Refining a minibinder against a bacterial SH3b domain

The target is an SH3b domain-containing protein from the bacterium Leeia, and the binder is a 93-residue minibinder. The site poses a mixed chemical problem. Small greasy target residues (A30, V32, V46 and V47 in one area, A107, V109, V113 and V137 in another) sit among charged ones: R29, R42, R108 and R134 are positive, D67, E79, D112 and D135 negative. A binder must cover the greasy surface while giving the charges suitable partners.

Target sequence: MPDRRLLALGLLLWASVASATEYRSASSRAAVLYDAPNASARKLYVVNQGYPAEVLITQGDWVKLRDRSGSLAWGQKSEWSSKRTVLVNVAQLDMRSKPEAAGSVVARVSRDVVLELLPIGKEAQPGWLQVRHRDGVTGWVRLADVWGA

Starting binder sequence: MKKYKPYGFKIDLGDPDEELGEGYLKIEFYYKGEKKEFILDKEGLEKFKKESKNNPILKKIIKYALKNDEKLIKFLKENQDDLPLLPYKEEEE

The structures are computed, and each shift in affinity is inferred from how a structure prediction model rated that variant's interface; nothing here was measured.

In the starting model, the binder's first strand (K2 to Y4) ran along target residues R108 to S110, and its second strand (F9 to D12) paired with V46 and N48. A late helix and the tail added contacts at the edges. Each candidate below was compared with the working design, meaning the best one so far.

The first candidate carried K3→N, on the binder's first strand. It was expected to leave affinity about the same, so the working design stayed as it was. K3 made only slight contact with target R108, and N3 did likewise. With so little contact at stake, the swap of a charged side chain for a smaller polar one probably mattered little.

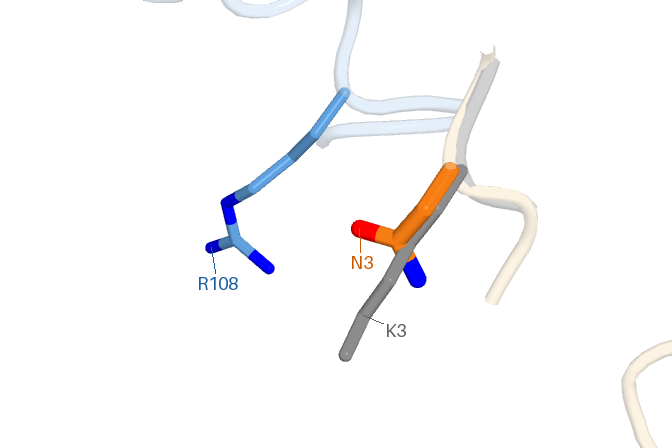
K3→N on the binder, with the old side chain in gray, the new one in orange and target residue R108 in blue. Throughout, dashed lines are the polar contacts of just the one model drawn; a bond that most other predictions lack is treated as absent in the text.

Next came K89→M, in the binder's C-terminal tail. Affinity was again predicted to be essentially unchanged, and the substitution was not kept. K89 had no steady partner, whereas M89 rested against target D135. A greasy side chain gains little from an acidic neighbor, which may be why the new contact brought no benefit.

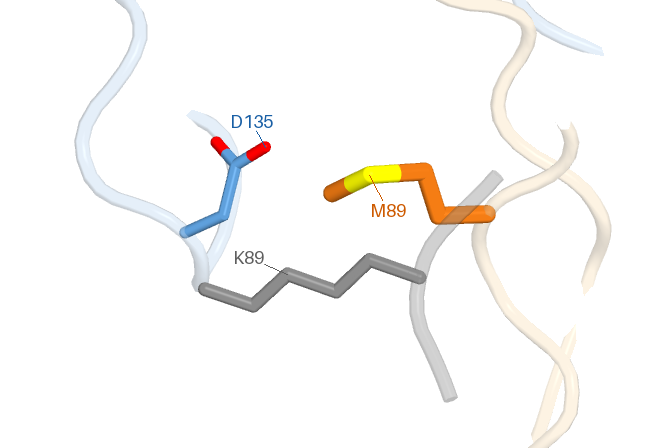
K89→M in the binder's tail, shown with target residue D135.

A triple candidate followed: K10→L/D69→R/I73→N, with position 10 on the second strand and the other two on the last helix. It was expected to reduce affinity and was set aside. K10 had formed a salt bridge with target D67 and hydrogen bonds to S69 and S71; L10 kept only greasy contacts, with V47 and Y51. N73 held on to K43 but lost V32 and V46, while R69 found no steady partner. Lost charge pairing and lost greasy packing both fit the decline, but their shares cannot be separated.

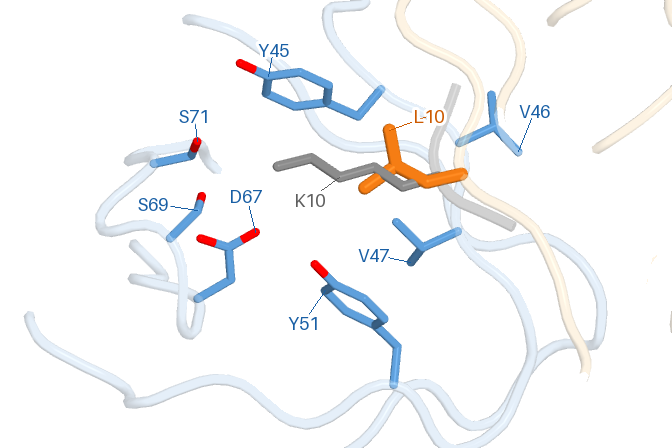
K10→L on the binder's second strand, shown with target residues Y45, V46, V47, Y51, D67, S69 and S71.

G14→Y changed a loop residue just after the second strand. This candidate was expected to enhance affinity, and it became the working design. G14 had only grazed target R42 and L44; Y14 packed against both and added a backbone hydrogen bond with L44. The likely reason is size: tyrosine offers a broad aromatic face where glycine has no side chain.

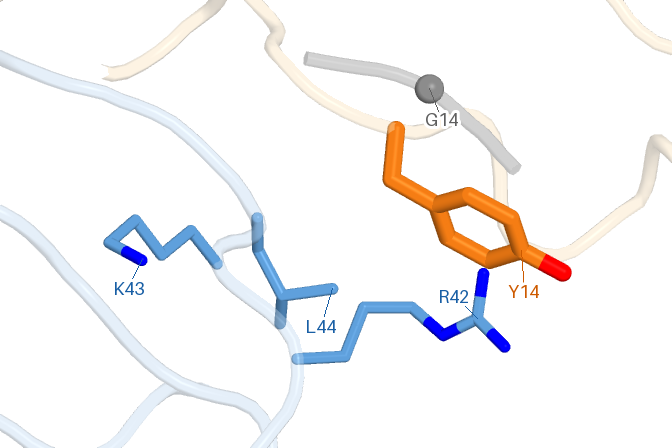
G14→Y in the binder loop, shown with target residues R42, K43 and L44.

The next candidate combined K2→E/Y4→W on the first strand with I11→L on the second. Affinity was expected to fall, and Y14 went forward without these changes. K2 had paired with target D135, but E2 placed a negative charge near that same acid. W4 kept the contacts of Y4 and also reached M95, and L11 added packing on V46. Repulsion at position 2 is a plausible cause, though the three changes were not tested apart.

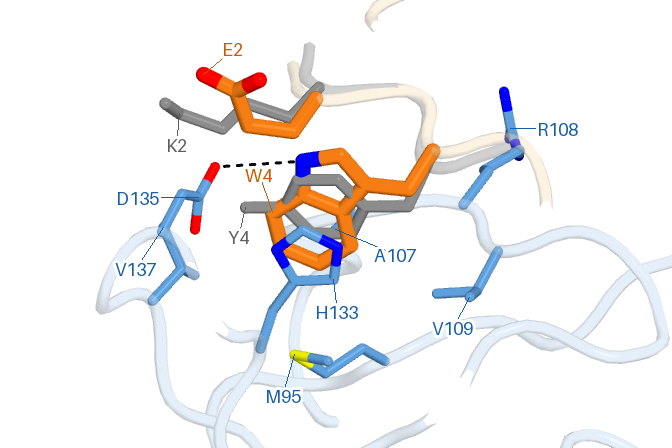
Y4→W and K2→E on the first strand, shown with target residues M95, A107, R108, V109, H133, D135 and V137.

Another triple was Y4→F/Y7→S/K10→R. It was expected to enhance affinity, and all three substitutions joined Y14 in the working design. F4 kept the packing on A107, V109, H133, D135 and V137 but gave up the hydrogen bond to D135. S7 lost the contacts Y7 had made with V114 and R134. R10 kept every contact of K10, including the salt bridge with D67. The contacts therefore do not explain the gain, and no single change can claim it.

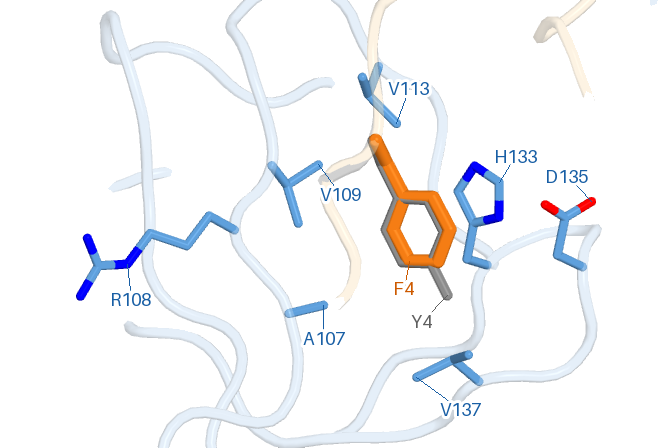
Y4→F on the first strand, shown with target residues A107, R108, V109, V113, H133, D135 and V137.

F9→M/D12→E/K60→E came next, with two changes on the second strand and one on a helix away from the target. This candidate was expected to reduce affinity strongly and was dropped. F9 had packed on target A30, V46, V47 and N48; M9 kept its backbone hydrogen bonds with N48 but packed only on that residue. E12 touched the target as lightly as D12 had, and neither K60 nor E60 had a steady contact. The lost greasy packing at position 9 is the clearest suspect.

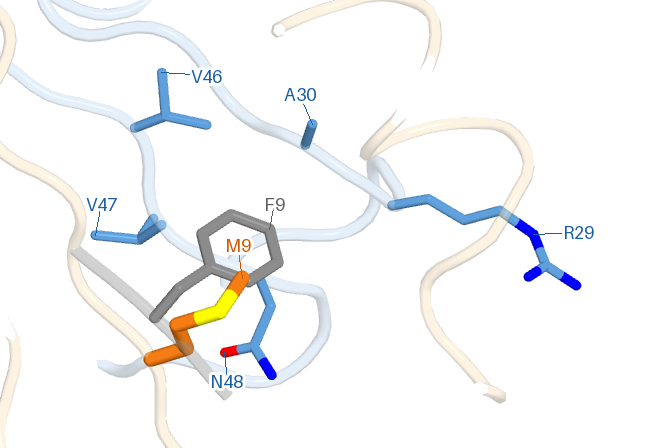
F9→M on the second strand, shown with target residues R29, A30, V46, V47 and N48.

In L72→V/K74→E/D82→E, two changes fell on the last helix and one in the loop beyond it. Affinity was predicted to drop sharply, and the working design stood. L72 had only brushed target V46, V72 lost even that, and the other two positions had no steady contact before or after. Y14 also lost its contacts with R42 and L44. These small local differences do not account for so large a drop.

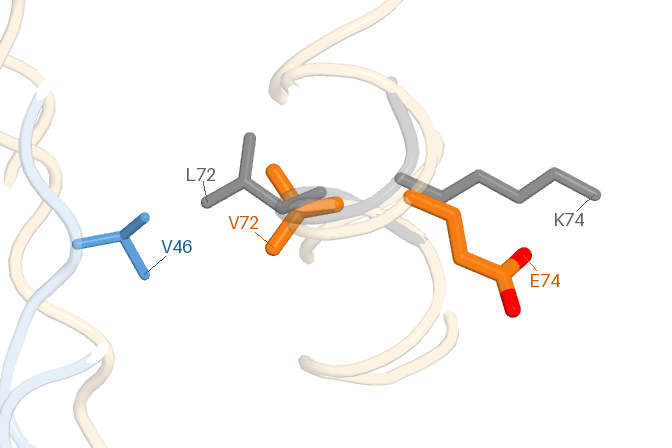
L72→V and K74→E on the last helix, shown with target residue V46.

G8→A/F9→M/N68→Q paired a loop change and a second-strand change with one at a position that had no steady contact. A large loss of affinity was expected, so none was kept. A8 gained contacts with target Y51 and D112, including a backbone hydrogen bond with D112, while Q68 made none. M9 again lost the packing on A30, V46 and V47. The new contacts at position 8 evidently did not make up for whatever was lost.

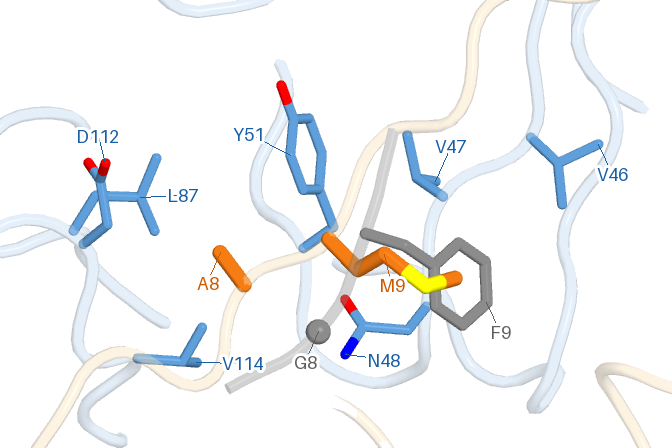
F9→M and G8→A, shown with target residues V46, V47, N48, Y51, L87, D112 and V114.

F4→H/K77→E/P87→L touched the first strand, the last helix and the tail. This candidate, too, was expected to reduce affinity strongly, and it was rejected. H4 gained hydrogen bonds to target H133 and D135 but lost packing on A107 and V137. E77 could no longer pair with E79, since both are acidic, and L87 lost the contact with R134. A smaller greasy surface and a broken charge pair may both have contributed.

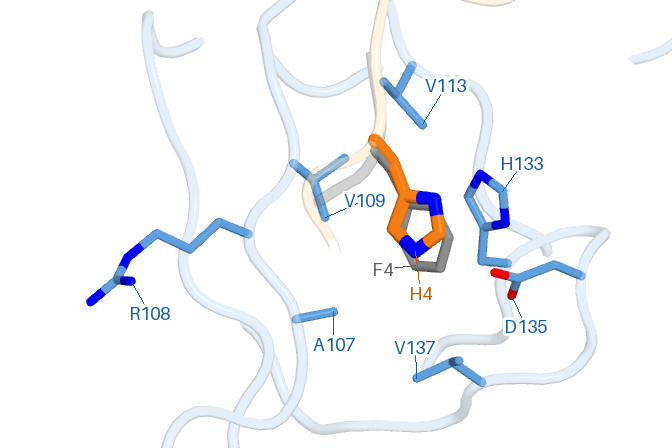
F4→H on the first strand, shown with target residues A107, R108, V109, V113, H133, D135 and V137.

G33→D altered a binder loop with no steady target contact. Even so, affinity was expected to decline greatly, and G33 was retained. D33 did not touch the target either, although Y14 lost its contacts with R42 and L44 elsewhere. The contacts leave the cause open; because glycine allows backbone shapes that other residues resist, the binder's own fold may have suffered.

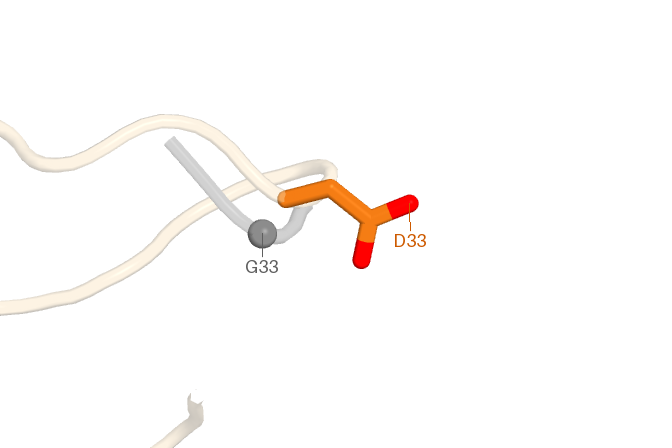
G33→D in a binder loop, with no target residue close enough to be drawn.

F9→M was then tried alone. By itself it was expected to reduce affinity strongly, and F9 remained. The backbone hydrogen bonds with target N48 survived, but packing on A30, V46 and V47 disappeared, as did the contacts of Y14. This isolates the substitution: a slim, flexible methionine apparently cannot replace the broad ring of phenylalanine here.

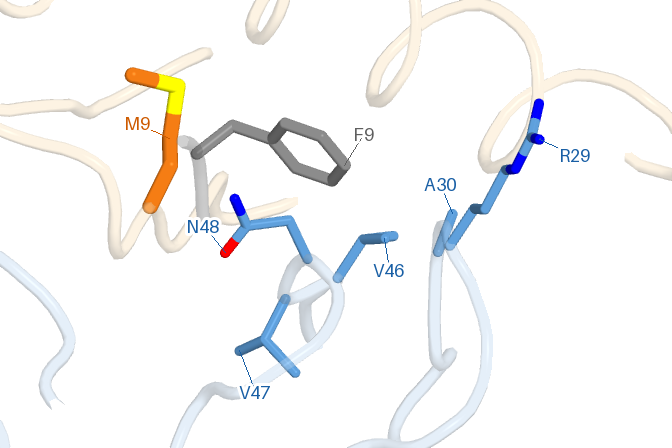
F9→M as a single substitution, shown with target residues R29, A30, V46, V47 and N48.

K5→E/D82→E/P84→T placed one change after the first strand and two near the tail. The prediction was a large reduction in affinity, and the working design did not change. K5 had barely touched target S110 and V113, whereas E5 formed a hydrogen bond to S110. E82 had no steady contact and T84 only grazed R134, while K77 lost its salt bridge with E79. That lost charge pair may have contributed, but which substitution mattered most is unclear.

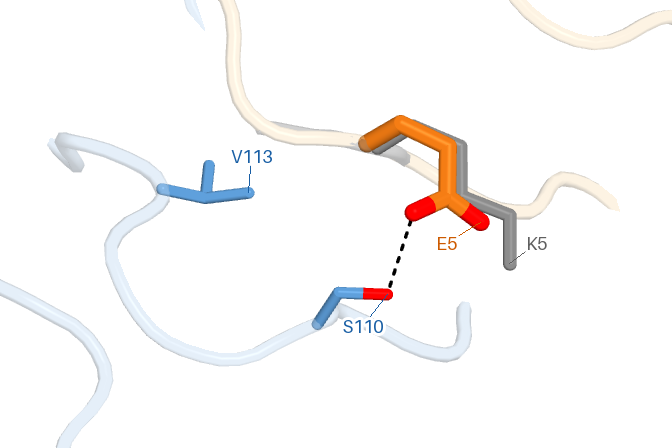
K5→E near the end of the first strand, shown with target residues S110 and V113.

The candidate F9→M/R10→L/P87→H changed two neighbors on the second strand and one tail residue. It was expected to reduce affinity strongly and went no further. M9 lost all the packing of F9, L10 lost the salt bridge with target D67 and the hydrogen bonds to S69 and S71, and H87 only grazed R134. F9→M alone had already been predicted to be very costly, so the added harm from the others cannot be judged.

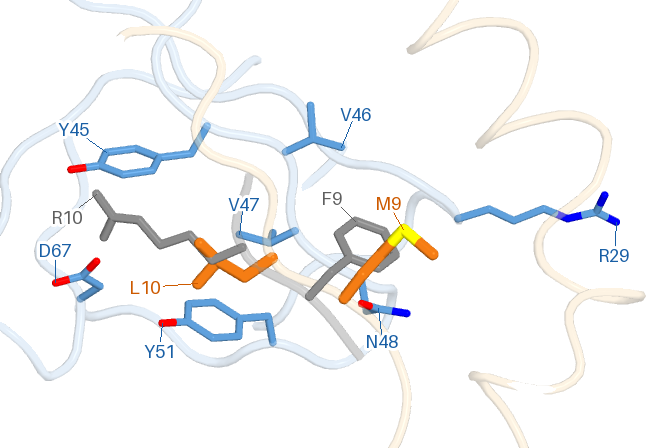
R10→L and F9→M on the second strand, shown with target residues R29, Y45, V46, V47, N48, Y51 and D67.

F9→Y kept an aromatic ring at position 9 and added a hydroxyl group. It was still expected to reduce affinity, though less severely than methionine had been, and F9 stayed. Y9 retained packing on target V46, V47 and N48, lost A30, and gained a side-chain hydrogen bond to the backbone of R29. The polar hydroxyl probably suits this greasy patch less well than a plain ring.

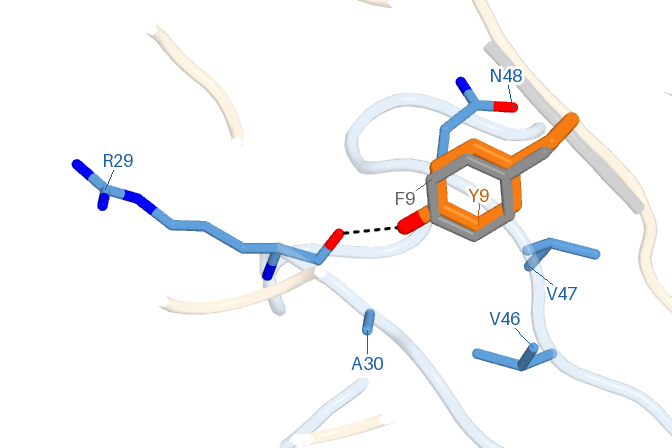
F9→Y on the second strand, shown with target residues R29, A30, V46, V47 and N48.

F4→W/R10→L/L86→M spanned both strands and the tail. Affinity was expected to fall, and the candidate was not adopted. W4 reached target M95 and hydrogen-bonded to D135, but L10 kept only the packing on Y45 and V47, without the polar contacts to D67, S69 and S71. M86 lost a slight touch on R134. Loss of the charge pair at position 10 is a reasonable explanation, though not an isolated one.

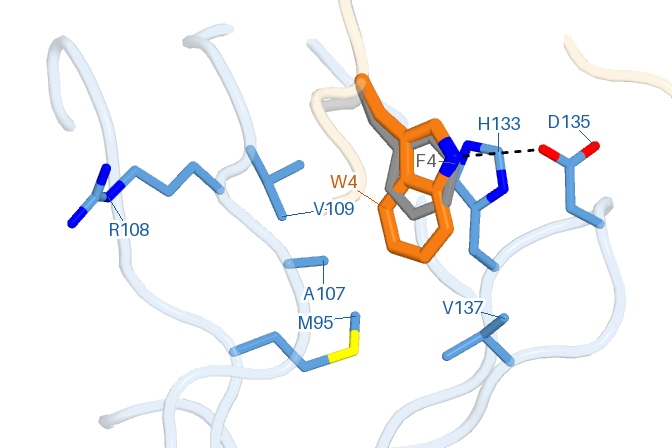
F4→W on the first strand, shown with target residues M95, A107, R108, V109, H133, D135 and V137.

K5→M/Q80→R/L86→E followed, all in binder loops or the tail. A strong reduction in affinity was expected, and the working design held. M5 touched S110 and V113 as lightly as K5 had, and E86 lost its slight contact with R134. R80 still sat against target R29, so two positive charges now faced each other. That repulsion may have hurt, but the unchanged F9 also lost its packing on A30 and V46, for reasons the local contacts do not show.

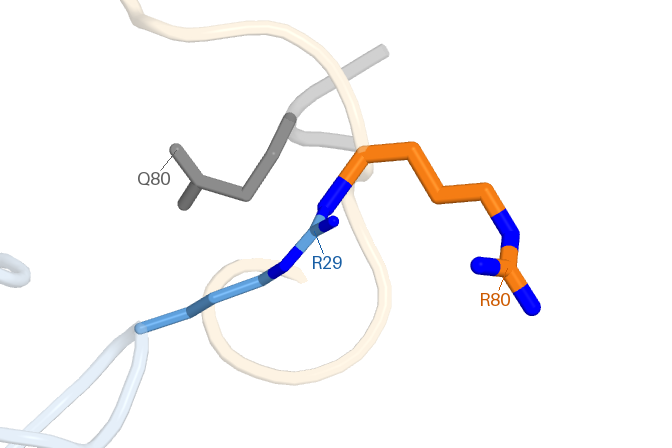
Q80→R in a binder loop, shown with target residue R29.

K5→E was also tried alone. It was expected to reduce affinity, so K5 was kept. As in the earlier combination, E5 gained a hydrogen bond to target S110. The loss came despite that bond, and the contacts do not reveal why.

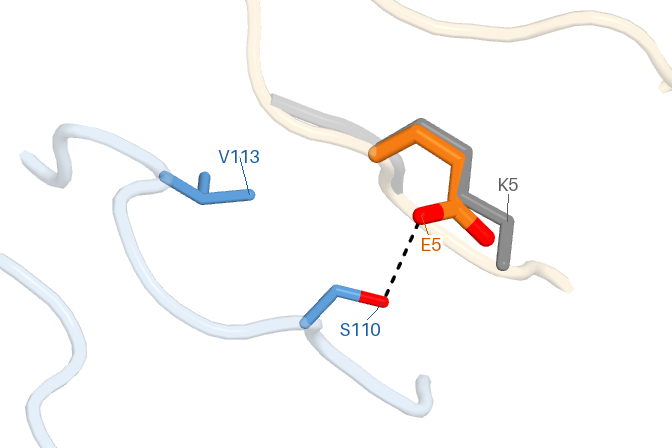
K5→E as a single substitution, shown with target residues S110 and V113.

The best design overall therefore carried Y4→F, Y7→S, K10→R and G14→Y, and its affinity was predicted to be far better than that of the starting binder.

Final binder sequence: MKKFKPSGFRIDLYDPDEELGEGYLKIEFYYKGEKKEFILDKEGLEKFKKESKNNPILKKIIKYALKNDEKLIKFLKENQDDLPLLPYKEEEE

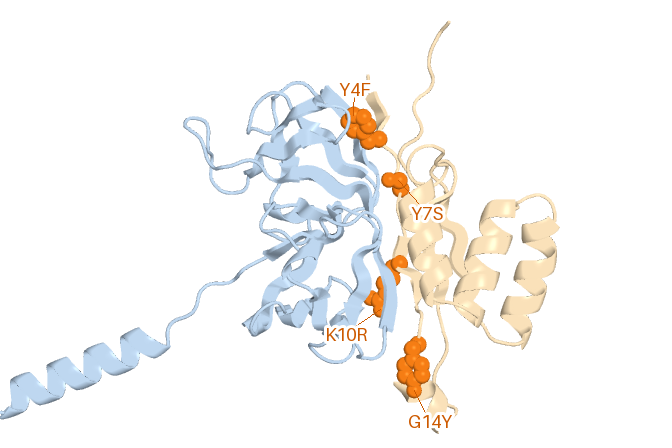
The whole final complex, with the target in pale blue, the binder in pale orange and the side chains that differ from the start as orange spheres.

What the predictions favor at this target is a binder whose two edge strands carry the interface. Position 9 is the clearest case: it wants phenylalanine against A30, V46 and V47, since methionine and tyrosine each lowered predicted affinity when tried alone. Position 14 favors tyrosine over glycine, beside R42 and L44. Position 10 appears to need a positive side chain for D67, S69 and S71; leucine appeared only in losing combinations, so that lesson is likely rather than proven. Position 4 seems to suit a greasy aromatic ring over A107, V109 and V137. Phenylalanine arrived there as part of a gain, while tryptophan and histidine appeared only in mixed losses.

Charge matters at the edges too. The predictions advise against an acid at position 5, and they give weaker, unisolated warnings against an acid at position 2 near D135 or at 77 near E79, and against a positive charge at 80 near R29. Positions 3 and 89 tolerated the one change each received. G33 is best left alone although it touches nothing, a reminder that a residue can matter without meeting the target.